# Substitutions in a minibinder against a bacterial acyl-CoA hydrolase

The target was a bacterial acyl-CoA hydrolase: MTNRLIRPVEIYLNTPPPDPDTPRPVRDSQVTFADLAEPQSQNVAGTLFGGVLLGFIDRAAAFCAMKHAGRPVVTKSFDEVEFNEPIYIGELVIAHASVNFTGQTSMEIGVKVFAQNPITGVERHTNTCYATFVALDDKGRPARVPGIIPETADEKRRNEAGRQRREERLNRSRKRTRG

The starting minibinder was: SVEEEAAEVIDELEAYARELEEMGVRAQGFALTLMGEFGPNASLRSDEDGNLVLDFLKENDDGSETTFVVRAAPDGEVEISALGRTRTLRLRPN

A model of the two together, with the target as the first chain:
Amino acid sequence: MTNRLIRPVEIYLNTPPPDPDTPRPVRDSQVTFADLAEPQSQNVAGTLFGGVLLGFIDRAAAFCAMKHAGRPVVTKSFDEVEFNEPIYIGELVIAHASVNFTGQTSMEIGVKVFAQNPITGVERHTNTCYATFVALDDKGRPARVPGIIPETADEKRRNEAGRQRREERLNRSRKRTRG
Amino acid sequence: SVEEEAAEVIDELEAYARELEEMGVRAQGFALTLMGEFGPNASLRSDEDGNLVLDFLKENDDGSETTFVVRAAPDGEVEISALGRTRTLRLRPN
């Protein structure tokens, strides 16, 4: 590793990554994160800052991506995210992350976000976000990831939708590059 | 000196941002990647203009700590600052 400030490969790897030619079931990498919306994280309206929420969502999505790839990851992008449904201080923020689609070295992670009253258990869906991650090898370069095996109707639908979103992202990138 | 160490960290962060950009990482993805790597020493927020702002601490050789701030705009501008120094760079928009 060159003299880099950040050394993610050293932090994450103690075992060989999985064989990228062997697809993995979607269910094997699904994760749920939960955290309390705390007062220091609020905006002036008493709701959770969007940047704090985005950071929480990114951590859940990154963990899911790392479980799938067996490697450290970096966040490439988030698709358009609007936090129109407020999350209030004192609510439990819950994020369910799942791999929707894989490219050669990339993964789109879908994250469903809920806000839950911690006393009554009543929860409401606040948003669904899509983030793209790239897996890294031991030299910090993009590394191949396994494919996924969608098993349920929902996973198959999310896989096709993720493919379409990836094509959309690629088309926007080519248009910006060309001019 | 602490100031020289901060300047070196800013240089390393800029180089890292350029490496990540080659992999398709955009300005806000850079901030999110740093948040994950600095863990409990980092905090992430949004400012009034919709930028992501990451604060993180790094220990100097003398045991003191320097606060670094990374401001990442959706339009691709990234500002990295510490101890009154600011480095501005432009990555591709989100």
């Amino acid at each position: 590793m060159t003299n880099r400030l950040i050394r993610p490969v050293e932090i994450y790897l103690n075992t060989p990554p999985p064989d990228p030619d062997t697809p993995r079931p979607v269910r094997d990498s699904q994760v749920t994160f939960a955290d309390l919306a705390e007062p220091q994280s609020q905006n002036v309206a008493g709701t959770l800052f969007g940047g704090v929420l985005l950071g929480f969502i990114d951590r859940a999505a990154a963990f899911c991506a790392m479980k799938h790839a067996g490697r450290p990851v970096v966040t490439k992008s988030f698709d358009e995210v609007e936090f129109n449904e407020p999350i209030y201080i004192g609510e439990l923020v819950i994020a369910h992350a799942s791999v929707n689609f894989t490219g050669q070295t990339s993964m789109e992670i879908g994250v469903k976000v809920f806000a839950q009253n911690p006393i009554t258990g009543v929860e409401r869906h606040t948003n669904t976000c899509y983030a793209t991650f790239v897996a890294l090898d031991d030299k910090g370069r993009p590394a191949r990831v396994p494919g996924i095996i969608p098993e349920t109707a929902d996973e198959k639908r999310r896989n096709e939708a993720g493919r379409q979103r990836r094509e959309e992202r690629l088309n926007r990138s080519r248009k910006r590059t060309r001019g | 000196s602490v100031e020289e160490e901060a300047a070196e960290v800013i240089d390393e962060l800029e180089a890292y941002a350029r490496e990540l950009e080659e992999m398709g990482v955009r300005a806000q993805g850079f901030a999110l990647t740093l948040m994950g790597e600095f863990g409990p020493n980092a905090s992430l927020r949004s400012d009034e203009d919709g930028n992501l702002v990451l604060d993180f601490l790094k220990e100097n050789d003398d045991g003191s700590e320097t606060t670094f701030v990374v401001r990442a705009a959706p339009d691709g501008e990234v500002e990295i600052s510490a101890l009154g120094r600011t480095r501005t760079l432009r990555l591709r928009p989100n």

All structures were computer-generated, and effects on binding were predicted from them rather than measured.

## The binder's helices and first strand

Carrying L32R in its second helix, the binder was predicted to be weaker than the starting design. A hydrophobic side chain became a charged one, but neither design could be placed reliably on the target, so no contact explained the loss.

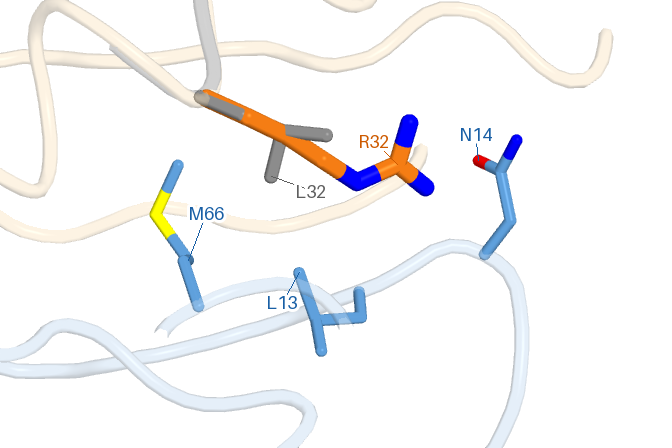
L32R near target Leu13, Asn14 and Met66, with the old side chain overlaid in gray, the new one in orange and target residues in blue. The close-ups each come from a single predicted structure, whose polar contacts are dashed; some don't hold up in repeat predictions, and the text doesn't count them.

When Y16A was introduced into the first helix, the predicted verdict for binding was impairment. The substitution removed an aromatic ring, and the binder's position remained uncertain.

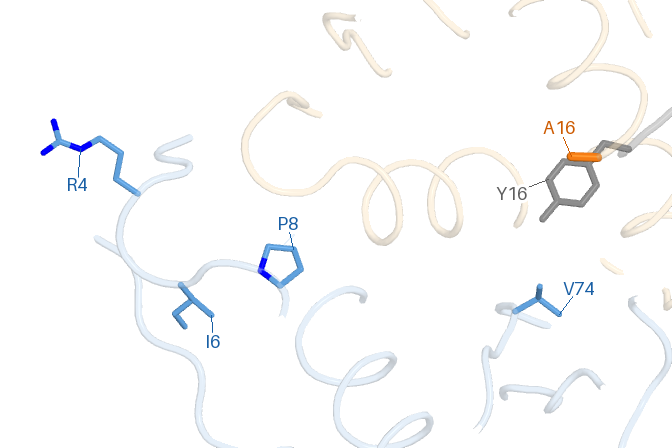
Y16A with target Arg4, Ile6, Pro8 and Val74.

With M35R, the binder was expected to attach less firmly. Exchanging a flexible, nonpolar side chain in the second helix for a charged one produced no dependable binding mode.

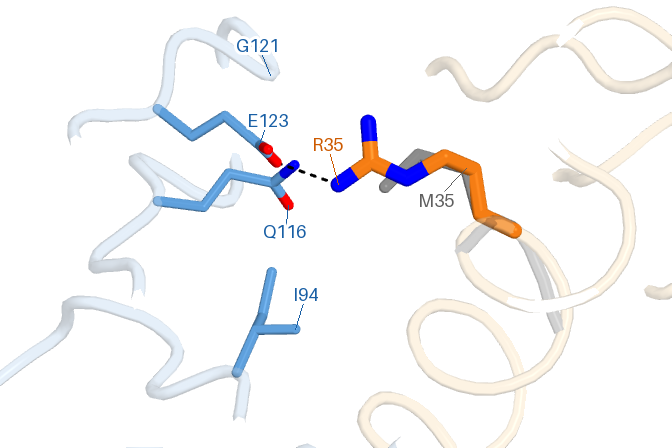
M35R in overlay, with target Ile94, Gln116, Gly121 and Glu123.

The L44W variant was predicted to bind less tightly than the start. It put a bulky ring on the first strand, but the modelled complex was too uncertain to suggest a cause.

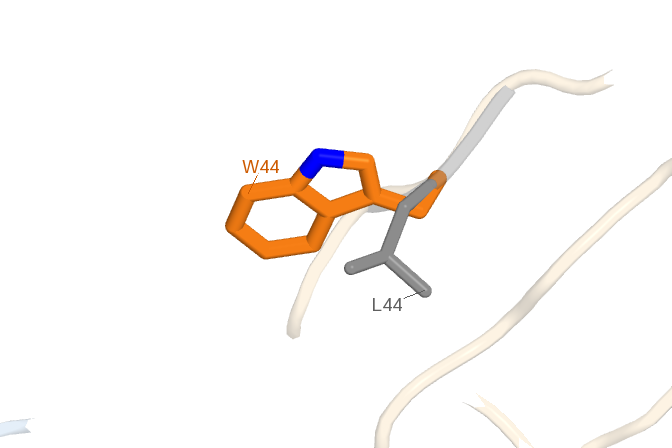
L44W, with the old binder laid onto the new pose.

For L13P, computed binding worsened. Proline lacks a backbone amide hydrogen and may have disturbed the first helix, although there were no reliable contacts to examine.

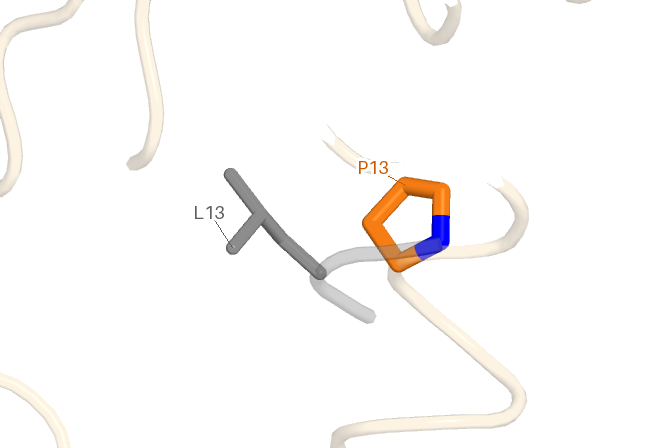
L13P, with the old binder laid onto the new pose.

Against the target, the variant combining L13F and S46D performed worse in prediction than the start. An aromatic ring on the first helix and an acid on the first strand left its placement unresolved. The starting sequence remained the best design so far.

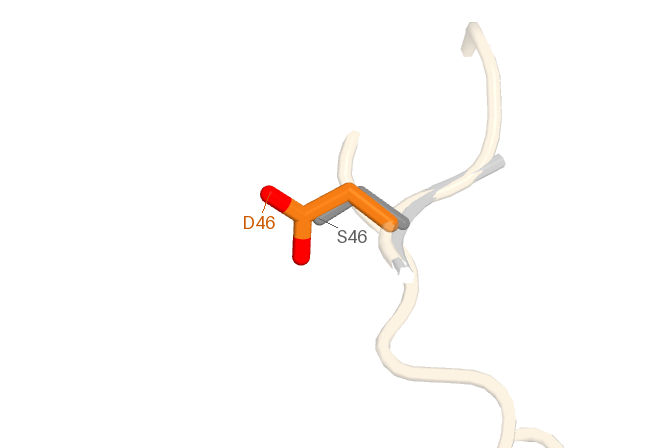
S46D, with the old binder laid onto the new pose.

## The loop between the helices and its surroundings

Carrying R26T, the binder was predicted to be far stronger than the start, and it now occupied a well-defined site. Binder Thr26, in the loop before the second helix, formed a backbone-to-backbone hydrogen bond with target Lys76, made another hydrogen bond to that residue's backbone and rested against target Ser77. A short, branched side chain with a hydroxyl probably suited this close approach to a target strand better than a long, charged arginine. R26T was carried forward.

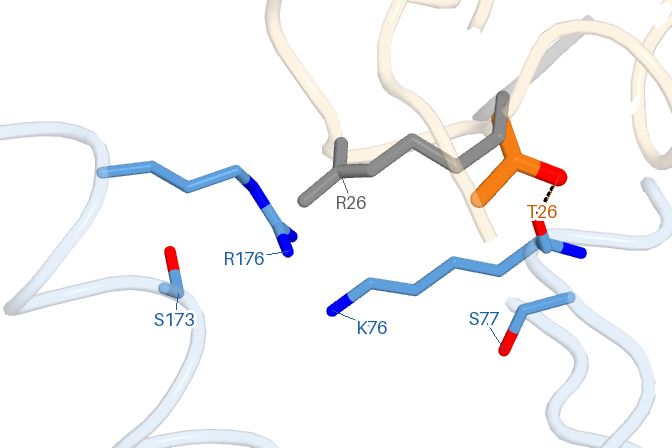
R26T with target Lys76, Ser77, Ser173 and Arg176.

When T26S and M35H were introduced together, the predicted verdict was severe impairment. Binder Ser26 kept the backbone pairing with target Lys76 but lost the additional hydrogen bond and the Ser77 contact. In the second helix, Met35 had lain against target Gly55, Asp58 and Arg59; histidine lost Asp58 while adding a hydrogen bond to Arg59. Binder Glu12 also gained a bond to the backbone of target Leu5. The lost contacts apparently mattered more than the new ones, though neither substitution could be blamed alone.

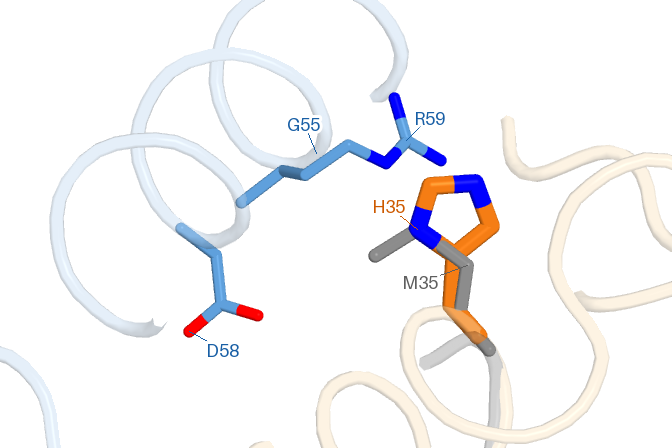
M35H with target Gly55, Asp58 and Arg59.

With V25Y and T33V, the binder was expected to attach far less firmly than the best design so far. Its loop residue Val25 had contacted target Lys76, while Thr33 in the second helix had packed against target Val74 and hydrogen-bonded to the Thr75 backbone. The variant had no reliable placement. Tyrosine may have crowded the loop, and valine lacks threonine's hydroxyl, but this round did not separate those possibilities.

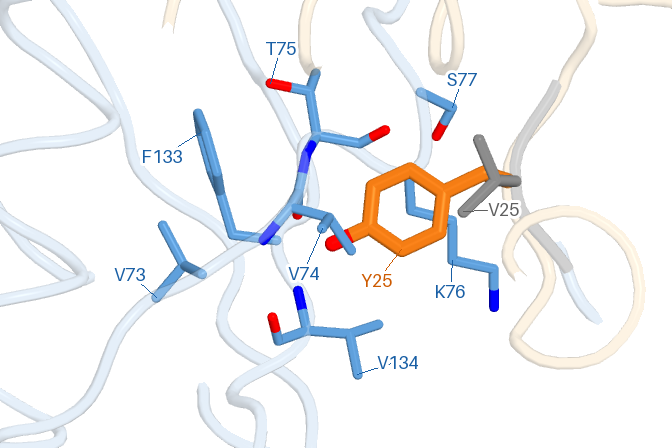
V25Y laid onto the earlier pose, with target Val73 to Ser77, Phe133 and Val134.

The variant with Y16E and E48M was predicted to bind much less tightly. Binder Tyr16 had only grazed target Val74, and the loop residue Glu48 had made no consistent contact, yet the binding mode became uncertain. Those contacts did not explain so large a loss. Since alanine at position 16 also fared poorly, the ring may have supported the binder's own fold.

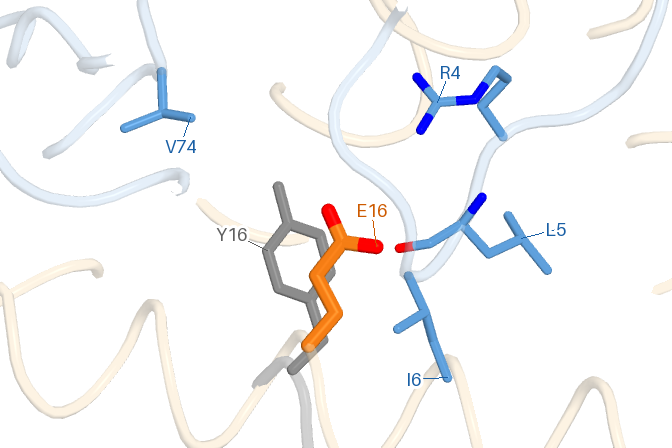
Y16E with target Arg4, Leu5, Ile6 and Val74.

For T33M with K58W, computed binding worsened sharply, and the binder again lacked a settled position. Methionine could not reproduce the hydrogen bond from binder Thr33 to the target Thr75 backbone, while tryptophan added bulk where Lys58, on the second strand, had just brushed target Leu5. Both rounds that removed the Thr33 hydroxyl went badly, suggesting that it mattered, but each included another substitution. The best design so far still carried only R26T.

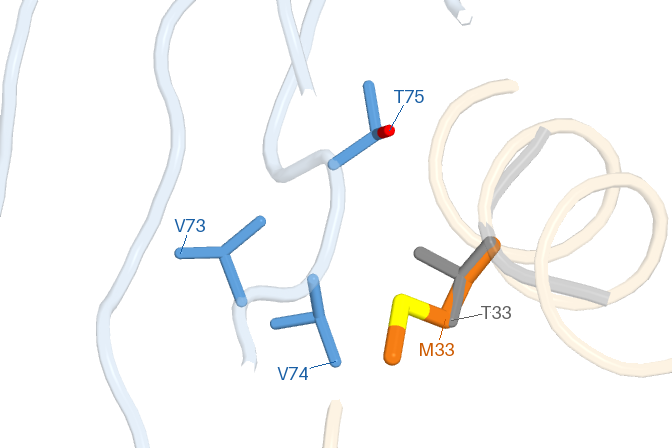
T33M laid onto the earlier pose, with target Val73, Val74 and Thr75.

## The end of the second helix and the binder's tail

Against the target, the variant with E37Q and L91M performed better in prediction than the best design so far. In the second helix, Glu37 had packed against target Ile6, whereas the neutral Gln37 only skimmed Ile6 and Val74. Position 91, in the binder's terminal loop, made no lasting contact with either side chain. Binder Met23 gained a contact with target Val134, but the contacts did not clearly account for the gain or assign it to one substitution. Both were kept.

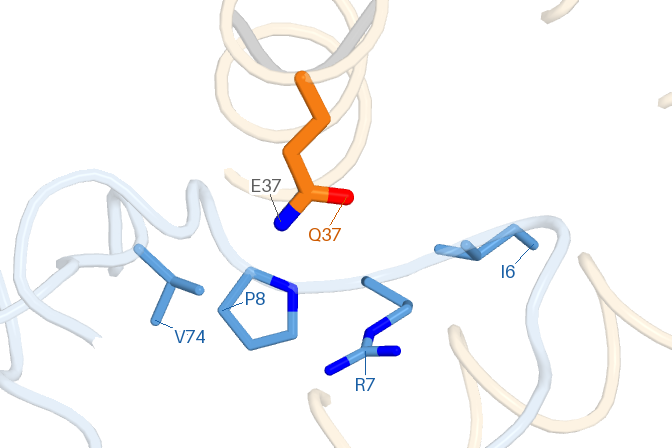
E37Q with target Ile6, Arg7, Pro8 and Val74.

Carrying G36R as well, the binder was predicted to be stronger again. Gly36, in the second helix, had made no consistent contact. Arginine formed a salt bridge with target Asp58, packed against Arg59 and Ala62, and hydrogen-bonded to Thr75 and the backbone of Val73. Its length and charged tip apparently let it engage a target helix and strand at once.

Elsewhere, binder Met35 gained packing against target Arg59, while binder Tyr16, Met23 and Asn94 lost contacts with target Ile6, Val134 and Arg176, respectively. This variant became the best design so far.

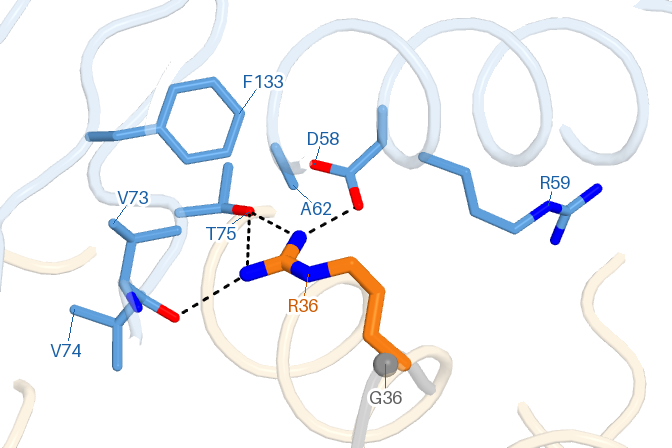
G36R with target Asp58, Arg59, Ala62, Val73 and Thr75.

## The binder's strands and helix flanks

When K58Y was introduced, the predicted verdict was essentially no change. Lys58, on the binder's second strand, had rested against target Thr2, whereas tyrosine found no regular partner. That contact near the target's amino terminus probably contributed little, and lysine was retained.

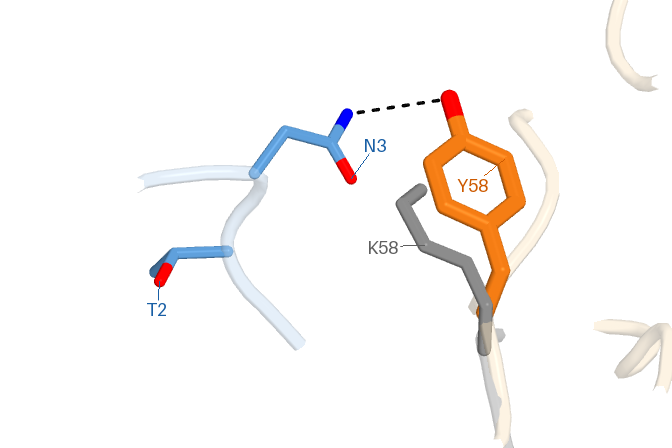
K58Y with target Thr2 and Asn3.

With Q37Y, the binder was expected to attach about as firmly as the best design so far. Gln37 had lightly touched target Leu5; tyrosine hydrogen-bonded to that residue's backbone and packed against target Ile6. Binder Val9 and Glu12 also gained contacts with target Leu5, as did binder Tyr16 with Ile6. These additions brought no clear predicted benefit, for reasons the contacts did not reveal, and Q37Y was not adopted.

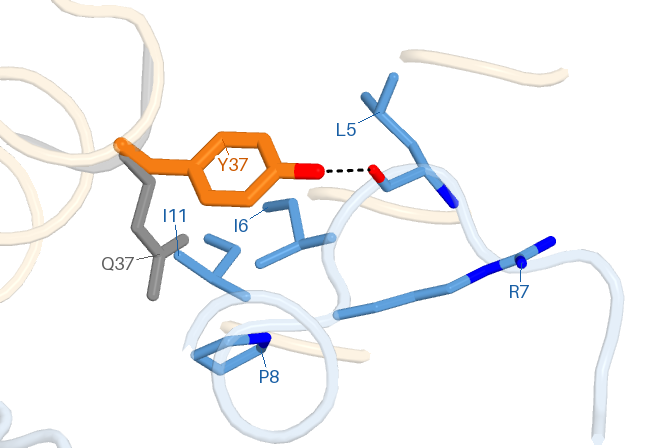
Q37Y with target Leu5, Ile6, Arg7, Pro8 and Ile11.

The E8R variant was predicted to bind about as well as the best design so far. Neither side chain at this first-helix position engaged the target consistently, which probably explained why the charge reversal was tolerated. Binder Leu13 moved from target Leu5 to Ile6, and binder Phe38 lost its Leu5 contact. Glutamate was retained.

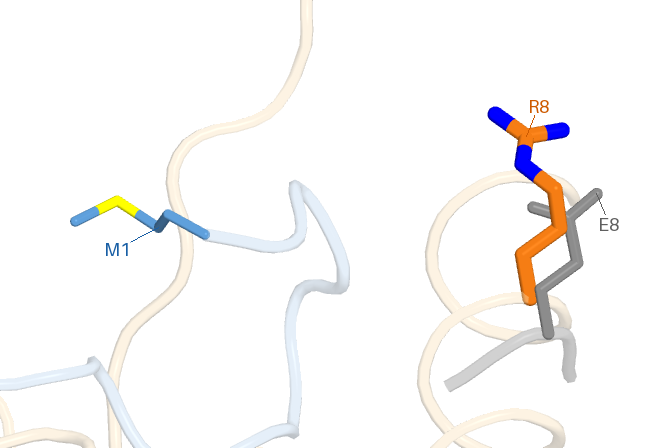
E8R with target Met1.

For D47W, computed binding worsened. Asp47, on the binder's first strand, had made no persistent contact, whereas tryptophan packed against target Gly51, Leu54, Val81 and Phe83. The binder shifted, and its Val9, Leu13 and Leu44 gained contacts with target Leu5, Ile6 and Gly51, respectively. However, binder Met35 left target Asp58 and Arg59, and binder Ser46 lost its hydrogen bond to the Gly51 backbone. Accommodating the ring apparently cost more than its packing returned, and D47W was dropped.

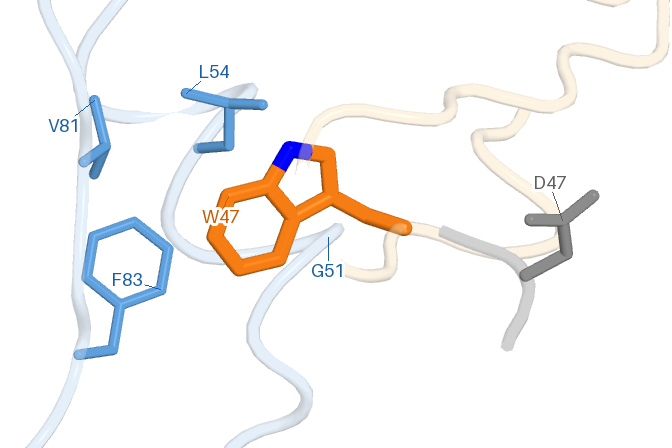
D47W in overlay, with target Gly51, Leu54, Val81 and Phe83.

## The interface as a whole

The best design overall carried R26T, G36R, E37Q and L91M, and was predicted to bind far better than the start, through a confidently modelled interface.

Its sequence was: SVEEEAAEVIDELEAYARELEEMGVTAQGFALTLMRQFGPNASLRSDEDGNLVLDFLKENDDGSETTFVVRAAPDGEVEISALGRTRTLRMRPN

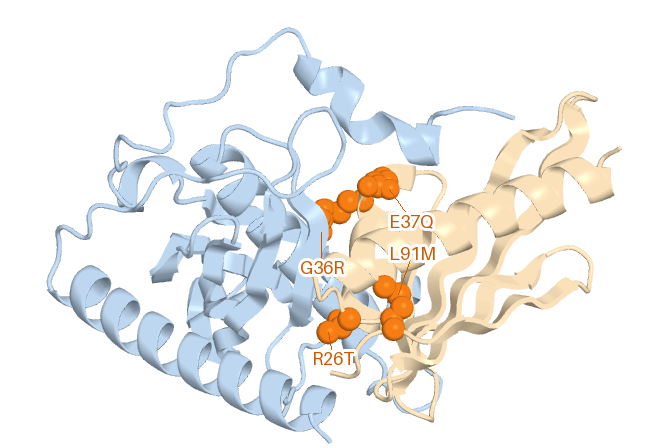
The whole final complex, with the target in pale blue, the binder in pale orange and side chains that differ from the start as orange spheres.

The predictions favored a binder that gripped both the target strand from Val73 to Phe78 and the helix around Asp58. The clearest preferences were threonine at binder position 26, compact and able to hydrogen-bond to the target Lys76 backbone, and arginine at position 36, long enough to pair with target Asp58 while reaching the strand. Paired substitutions gave less direct support for a small nonpolar Val25, a hydroxyl-bearing Thr33, a flexible hydrophobic Met35, and Gln37 together with Met91.

Nonpolar side chains surrounded these positions. Binder Leu32 lay against target Leu54, Asp58, Thr75 and Phe78, binder Leu20 against Val74, binder Met23 against Leu136 and Pro142, and binder Leu13 and Phe38 against Leu5.

The predictions disfavored removing the binder's Tyr16 ring and placing tryptophan at position 47, as well as variants with bulky side chains at positions 25, 26 or 33. Extra contacts near the target's amino terminus offered no clear advantage. Overall, they favored preserving the hydrogen bonds to the target's backbone and the fit against its helix over simply enlarging the interface.